The starting design was a helical minibinder of 94 residues, set against integration host factor from Eggerthellaceae. It lay with its third, fourth and fifth helices around the end of one target helix and the loop that follows. Every structure and outcome here was predicted by computer, and none was tested at the bench.

The target's sequence was MSARKARAALKVRIKIGEVFVADAMAHPDAQDMRVKQFIMAFPGFGCARAEAVMRAAKIAETRRVRSLGTRQRSRLVEILAQG

The binder began as SELLEELLKAIKKSKDAEDLKKRLKEAFEKVGDDSEAAKLLKRIFENNIKEAEKQTKDPKKAFKIIYNRLKNILKTWAKDGPGIEEFVEEIKSQ

This is the structural model for those sequences.
């Protein structure tokens, strides 16, 4: 399966509520995703909410999941877990 | 979908986490949808409730998290239903 297809399948599982943020962030297929697109995979997080989350977690627009520090990861988990 | 409508009604009428759980159980039983997508949605709801209750022991905070998550999941399923059903059939056939 191509990397693109594997990432798309993960995004569907996140979108339907099957995969929680901590598990999704650790998933091999999420590592190359832009953080904004990663946040937007979660139910209830559109573009405006995703941008607000990135500002609150102090994450630059170009960052990918693999490059997030421990503090940024913890902050995302806190924010996304609130729904 | 009749199931999604009943589940949304259940969430909106709920007053606390225990009331929500009772209403969700009743909604699933009332509709009686045996599809693989319905079974998956039920498990997704159950797992999200458990996860929220692990996150906090404050009953009011847990209810708020559950309410928001389940409502947003339902809205996603309502908007993308045909695609989700196709996905469920694809993974079942693997």

The binder's Ile44, Trp77 and Ile84 gathered around the target's Ile16, and its Asn48 and Trp77 hydrogen-bonded to the target's backbone at Gly17 and Ile16. Nearby, the binder's Glu51 rested on the target's Phe20, and its Asp80 formed a salt bridge with the target's Lys15. This design was the first baseline, and only a variant that beat the baseline replaced it.

Changing isoleucine 44 to valine and glutamate 51 to histidine, both in the binder's third helix, left predicted affinity about where it was. Valine, a carbon shorter, still met the target's Gly17 and Glu18 but no longer packed against Ile16. Histidine lay on the target's Phe20, as glutamate had. Neither change was kept.

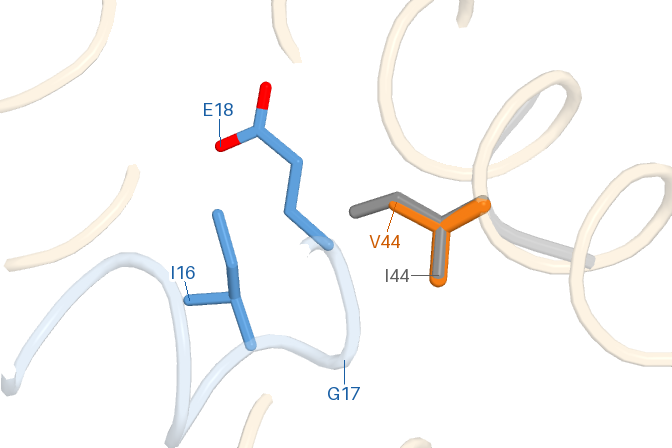
Isoleucine 44 to valine beside the target's Ile16, Gly17 and Glu18, with the old side chain gray, the new one orange and target residues blue. In every panel, a dashed line is a polar contact in that particular model; the discussion ignores those that don't recur across predictions.

Isoleucine 73 to valine, in the fourth helix, weakened predicted binding. Isoleucine had spanned the target's Gly17 and Pro43, whereas valine reached only the proline, and the binder's Asp80 lost its salt bridge. Glycine has no side chain, so covering it probably takes the extra reach of isoleucine, which stayed.

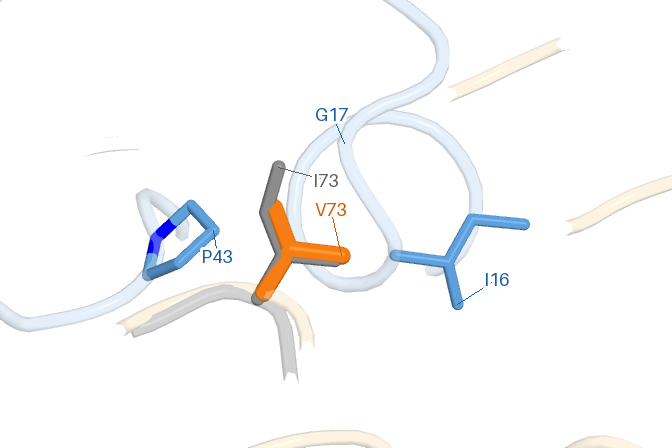
Isoleucine 73 to valine, with the target's Ile16, Gly17 and Pro43.

Given glutamine 55 to arginine and phenylalanine 87 to tyrosine, the next variant was expected to surpass the baseline. The longer arginine settled against the target's Ala81, which glutamine had only grazed. In the fifth helix, tyrosine kept the ring's contacts with the target's Val12 and Arg13, added Ile16 and Glu18, and hydrogen-bonded to that glutamate. Either change could have helped, and both entered the baseline.

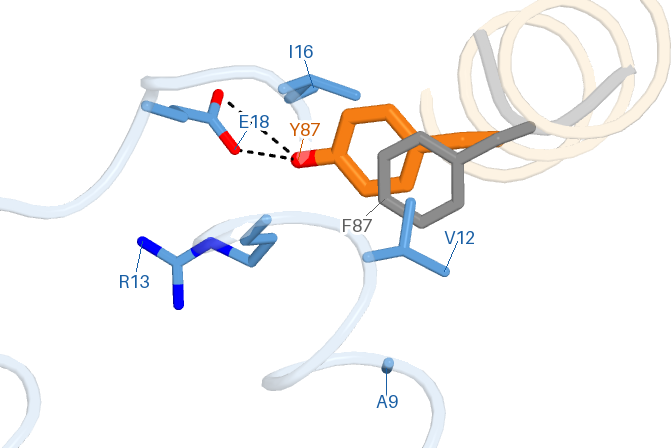
Phenylalanine 87 to tyrosine, with the target's Ala9, Val12, Arg13, Ile16 and Glu18.

Changing isoleucine 44 to alanine sharply lowered predicted affinity. Where isoleucine had covered the target's Ile16, Gly17 and Glu18, a lone methyl group only brushed the first two. The binder's Leu40 picked up Ile16 and its Arg69 bonded to the backbone of the target's Ala81, but this apparently could not replace the missing nonpolar bulk. The baseline stood.

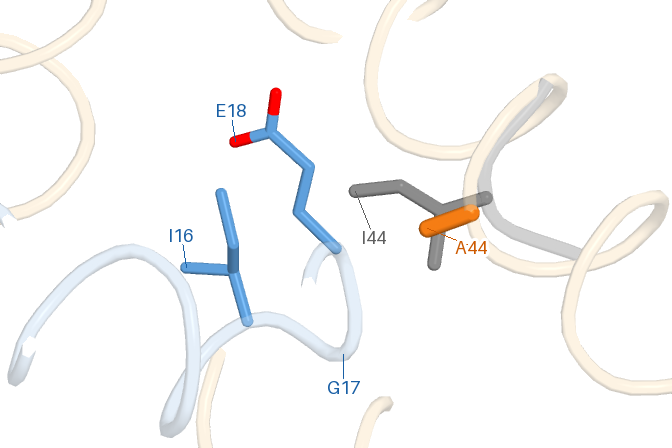
Isoleucine 44 to alanine, with the target's Ile16, Gly17 and Glu18.

Glutamate 51 to leucine, together with isoleucine 84 to glutamate, made modelled binding much weaker. Leucine still lay on the target's Phe20, but Glu84 abandoned the target's Ile16. The binder's Asp80 also lost its salt bridge, and its Tyr87 let go of the target's Arg13 and its bond to Glu18. A charge in a nonpolar cluster seems the likelier cause, though the pairing leaves that open. Both were dropped.

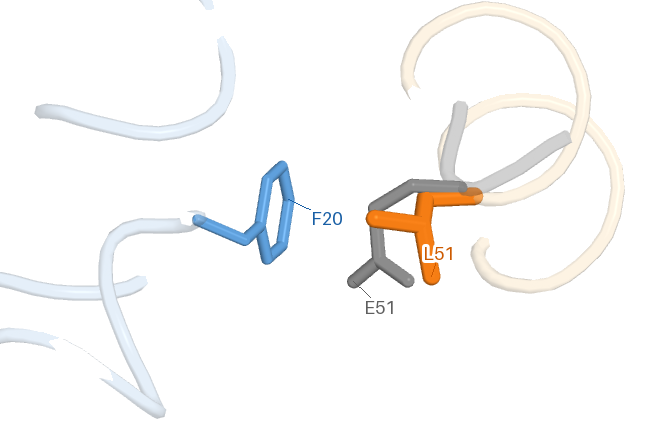
Glutamate 51 to leucine, with the target's Phe20.

With isoleucine 65 to glycine and tryptophan 77 to valine, both in the fourth helix, the variant was expected to fall far short of the baseline. Valine lacks the indole ring and its hydrogen-bond donor, so it lost the bond to the backbone of the target's Ile16 and scarcely reached that residue. The binder's Ile73 picked up Ile16, but Ile84 lost it, and the Asp80 salt bridge broke. Position 65 had made little contact to lose, though glycine can loosen a helix. Neither change survived.

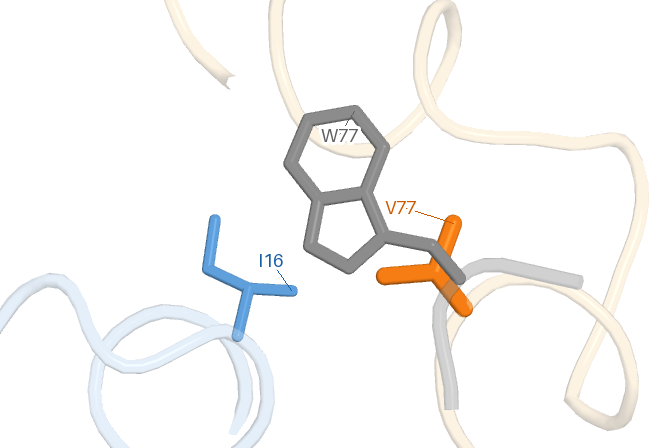
Tryptophan 77 to valine, with the target's Ile16.

Changing leucine 40 to proline and isoleucine 65 to histidine left predicted affinity roughly unchanged. Proline gave up leucine's faint touch on the target's Ile16 and Glu18, while histidine made firmer contact with the target's Gln82. The binder's Asn47 gained the target's Phe20 and its Asn68 bonded to the Gln82 backbone, but the Asp80 salt bridge went. Gains and losses may have cancelled, and the baseline remained.

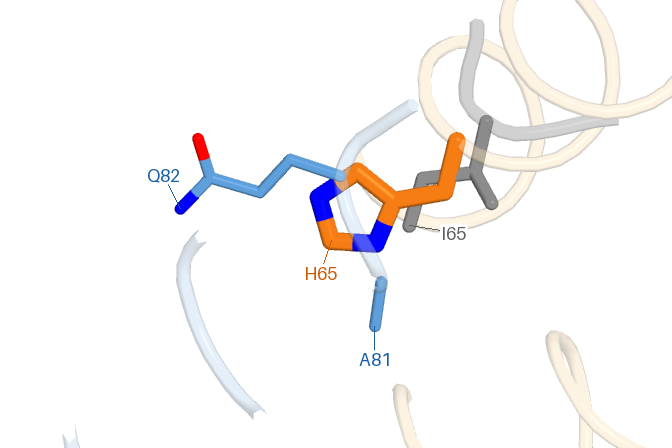
Isoleucine 65 to histidine, with the target's Ala81 and Gln82.

Isoleucine 44 to glutamate greatly weakened predicted binding and was discarded. The complex had no reliable arrangement, so no new contacts could be read from it. Plausibly, a carboxylate was unwelcome where isoleucine had lain against the target's nonpolar Ile16 and negatively charged Glu18.

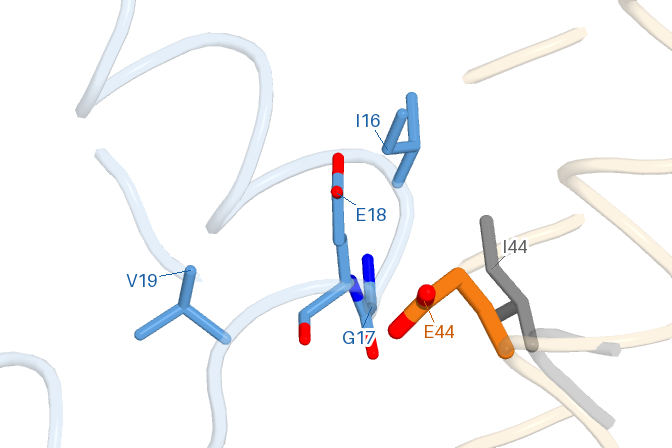
Isoleucine 44 to glutamate, with the target's Ile16, Gly17, Glu18 and Val19.

Given isoleucine 65 to methionine alone, the variant was expected to outdo the baseline. Isoleucine had only skimmed the target's Ala81 and Gln82, but the long, flexible methionine packed against Ala81. The binder's Asn47 and Asn68 gained the same contacts as in the histidine variant, which had brought no net benefit, so reaching Ala81 may have been the difference. Met65 joined the baseline.

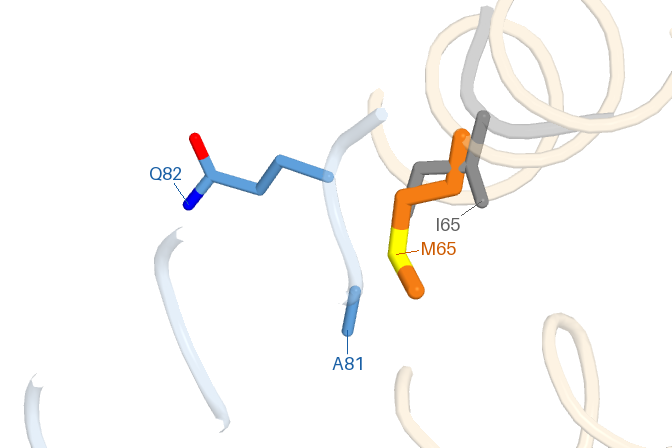
Isoleucine 65 to methionine, with the target's Ala81 and Gln82.

Changing glutamate 51 to proline and arginine 55 back to glutamine cut predicted affinity steeply. Proline still met the target's Phe20, but glutamine again fell short of a firm contact with Ala81. The new Asn47 and Asn68 contacts vanished, as did a bond from the binder's Arg69 to the backbone of the target's Gly17. Proline may have distorted the third helix, though its effect cannot be separated from the loss of arginine. Both changes were set aside.

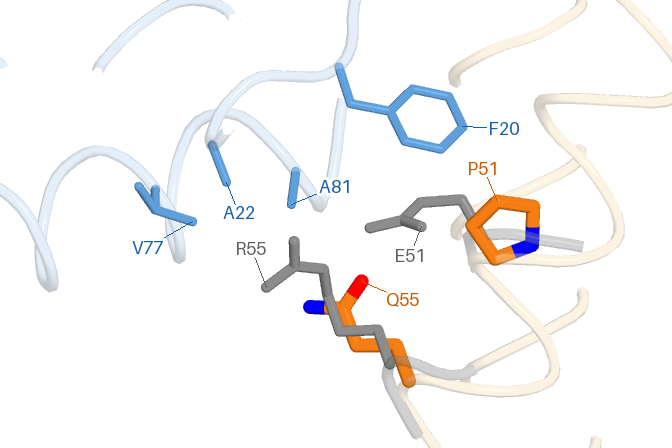
Arginine 55 to glutamine and glutamate 51 to proline, with the target's Phe20, Ala22, Val77 and Ala81.

Methionine 65 to valine, with asparagine 72 to glutamine, left modelled binding far weaker. Glutamine covered the target's Pro43 and Gly44 as asparagine had, but the short valine only grazed Ala81 and Gln82. The binder's Asn47 lost the target's Phe20, and its Asn68 lost Gln82 and Gly83, the latter passing to Arg69. This again suggested that position 65 needs reach, without clearing the glutamine. The baseline held.

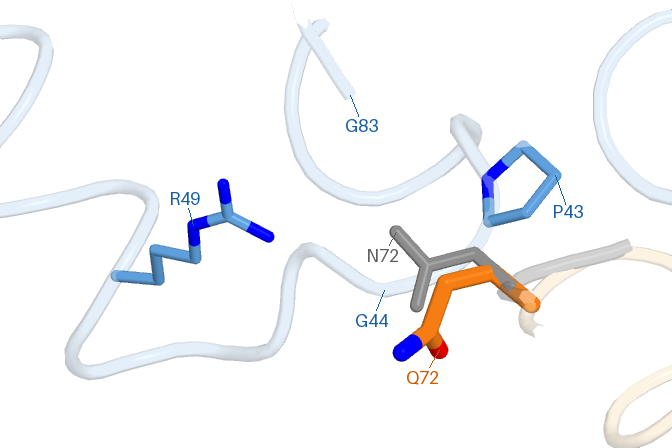
Asparagine 72 to glutamine, with the target's Pro43, Gly44, Arg49 and Gly83.

Given isoleucine 73 to tyrosine, the variant was expected to trail the baseline by a wide margin. The ring kept the target's Gly17 and Pro43 and even added Ile16. However, the binder's Arg69 traded its backbone bonds with the target's Gly17 and Val19 for one with Ala81, and Asn47 left Phe20. With valine apparently too small and tyrosine probably crowding its neighbors, Ile73 was retained.

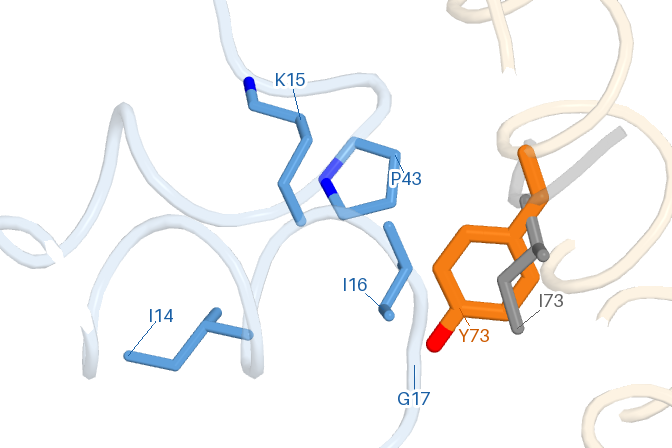
Isoleucine 73 to tyrosine, with the target's Ile14, Lys15, Ile16, Gly17 and Pro43.

Changing leucine 40 to glutamate and asparagine 48 to threonine markedly reduced predicted affinity. Glu40 brought a negative charge close to the target's Glu18, while threonine lost asparagine's bond to the Gly17 backbone and most of its contact with Phe20. The binder's Ile73 also left the target's Pro43, and its Tyr87 lost Arg13 and the bond to Glu18. Repulsion and the missing backbone bond were both plausible causes, and neither change was kept.

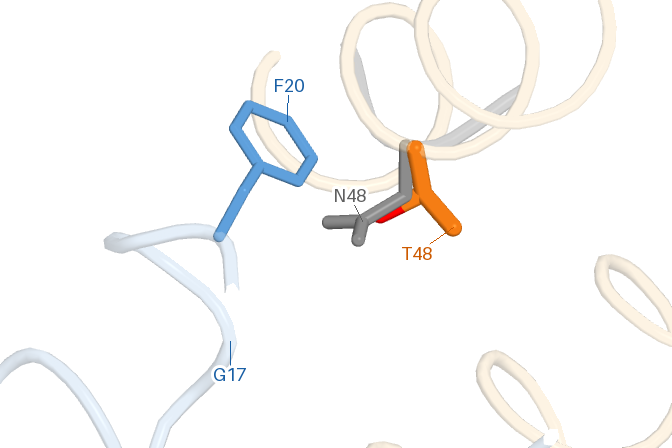
Asparagine 48 to threonine, with the target's Gly17 and Phe20.

Glutamate 51 to aspartate, with threonine 76 to valine in the fourth helix, strengthened predicted binding. Aspartate stayed on the target's Phe20. Valine, which has a methyl in place of threonine's hydroxyl, kept the target's Lys15 and added the nonpolar Pro43. The binder's Met65 gained the target's Gln82, and its Arg69 moved from Gly17 to pack against and bond with Ala81, while Asn47 lost Phe20 and Asn68 its bond to Gln82. Valine offers the readier explanation, but neither change was tried alone. Both were carried forward.

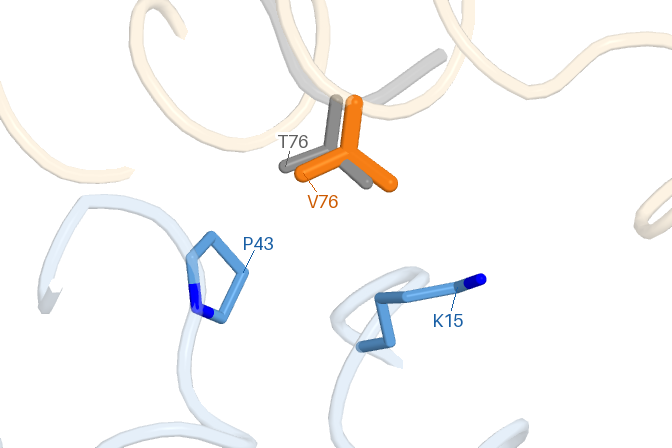
Threonine 76 to valine, with the target's Lys15 and Pro43.

With aspartate 51 to tyrosine and methionine 65 back to isoleucine, the variant was expected to fall well below the baseline. Tyrosine lay on the target's Phe20 like its predecessors. Isoleucine again only skimmed the target's Ala81 and Gln82, and the binder's Arg69 lost its hold on Ala81. That agreed with methionine's earlier advantage, though the bulky tyrosine may have contributed. Both were rejected.

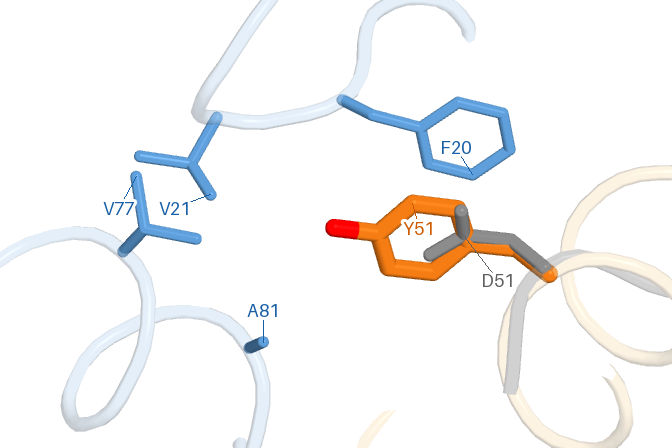
Aspartate 51 to tyrosine, with the target's Phe20, Val21, Val77 and Ala81.

Changing valine 76 to tyrosine lowered predicted affinity. The ring kept the target's Lys15 but exchanged Pro43 for Ile16, and the binder's Ile73 lost Pro43 as well. A compact side chain seemed to suit this spot because it let both binder residues cover the proline, so valine stayed.

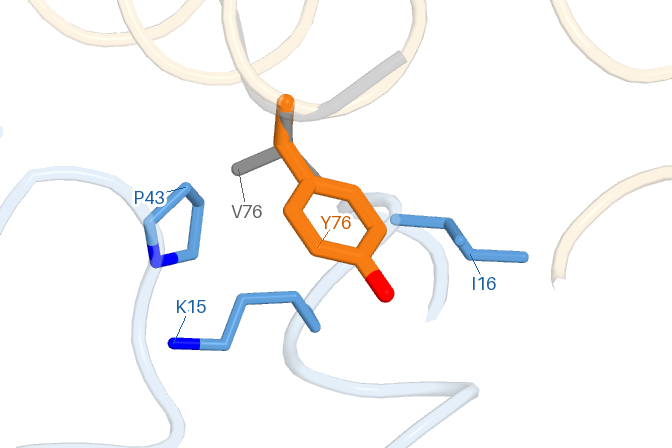
Valine 76 to tyrosine, with the target's Lys15, Ile16 and Pro43.

The best design overall therefore carried Asp51, Arg55, Met65, Val76 and Tyr87. It was predicted to bind far better than the start, with a confidently modelled interface.

Its sequence was SELLEELLKAIKKSKDAEDLKKRLKEAFEKVGDDSEAAKLLKRIFENNIKDAEKRTKDPKKAFKMIYNRLKNILKVWAKDGPGIEEYVEEIKSQ

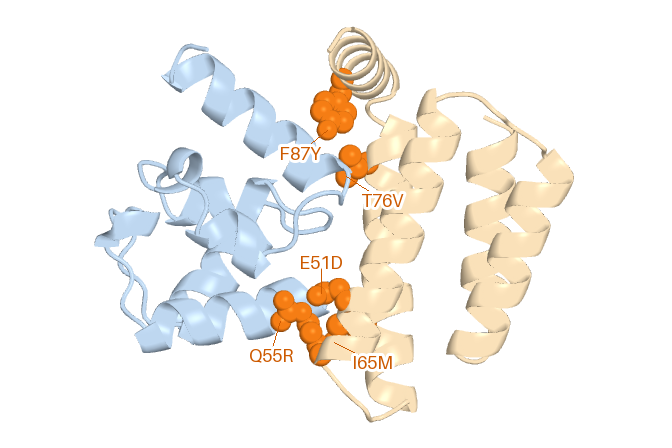
The whole final complex, with the target pale blue, the binder pale orange and side chains that differ from the start as orange spheres.

Taken together, the predictions favored a nonpolar cluster around the target's Ile16, built from the binder's Ile44, Trp77 and Ile84, with Tyr87 alongside bonding to the target's Glu18. Asn48 and Trp77 supplied hydrogen bonds to the target's exposed backbone, and Asp80 paired with its Lys15. Over the target's Gly17 and Pro43, the preference was for a close aliphatic fit, with isoleucine at binder position 73 and a compact residue such as valine at 76. At the target's Ala81 it was for reach, most clearly from the binder's Met65, accompanied by Arg55 and Arg69. Binder position 51 met the target's Phe20 with every side chain tried, and its own preference remained unresolved.

The predictions argued against alanine or a negative charge at binder position 44, valine at 73, and tyrosine at 73 or 76. Less certainly, because these changes came in pairs, they also discouraged acidic residues at 40 or 84, proline at 51, and side chains at 48 or 77 that give up the bonds to the target's backbone.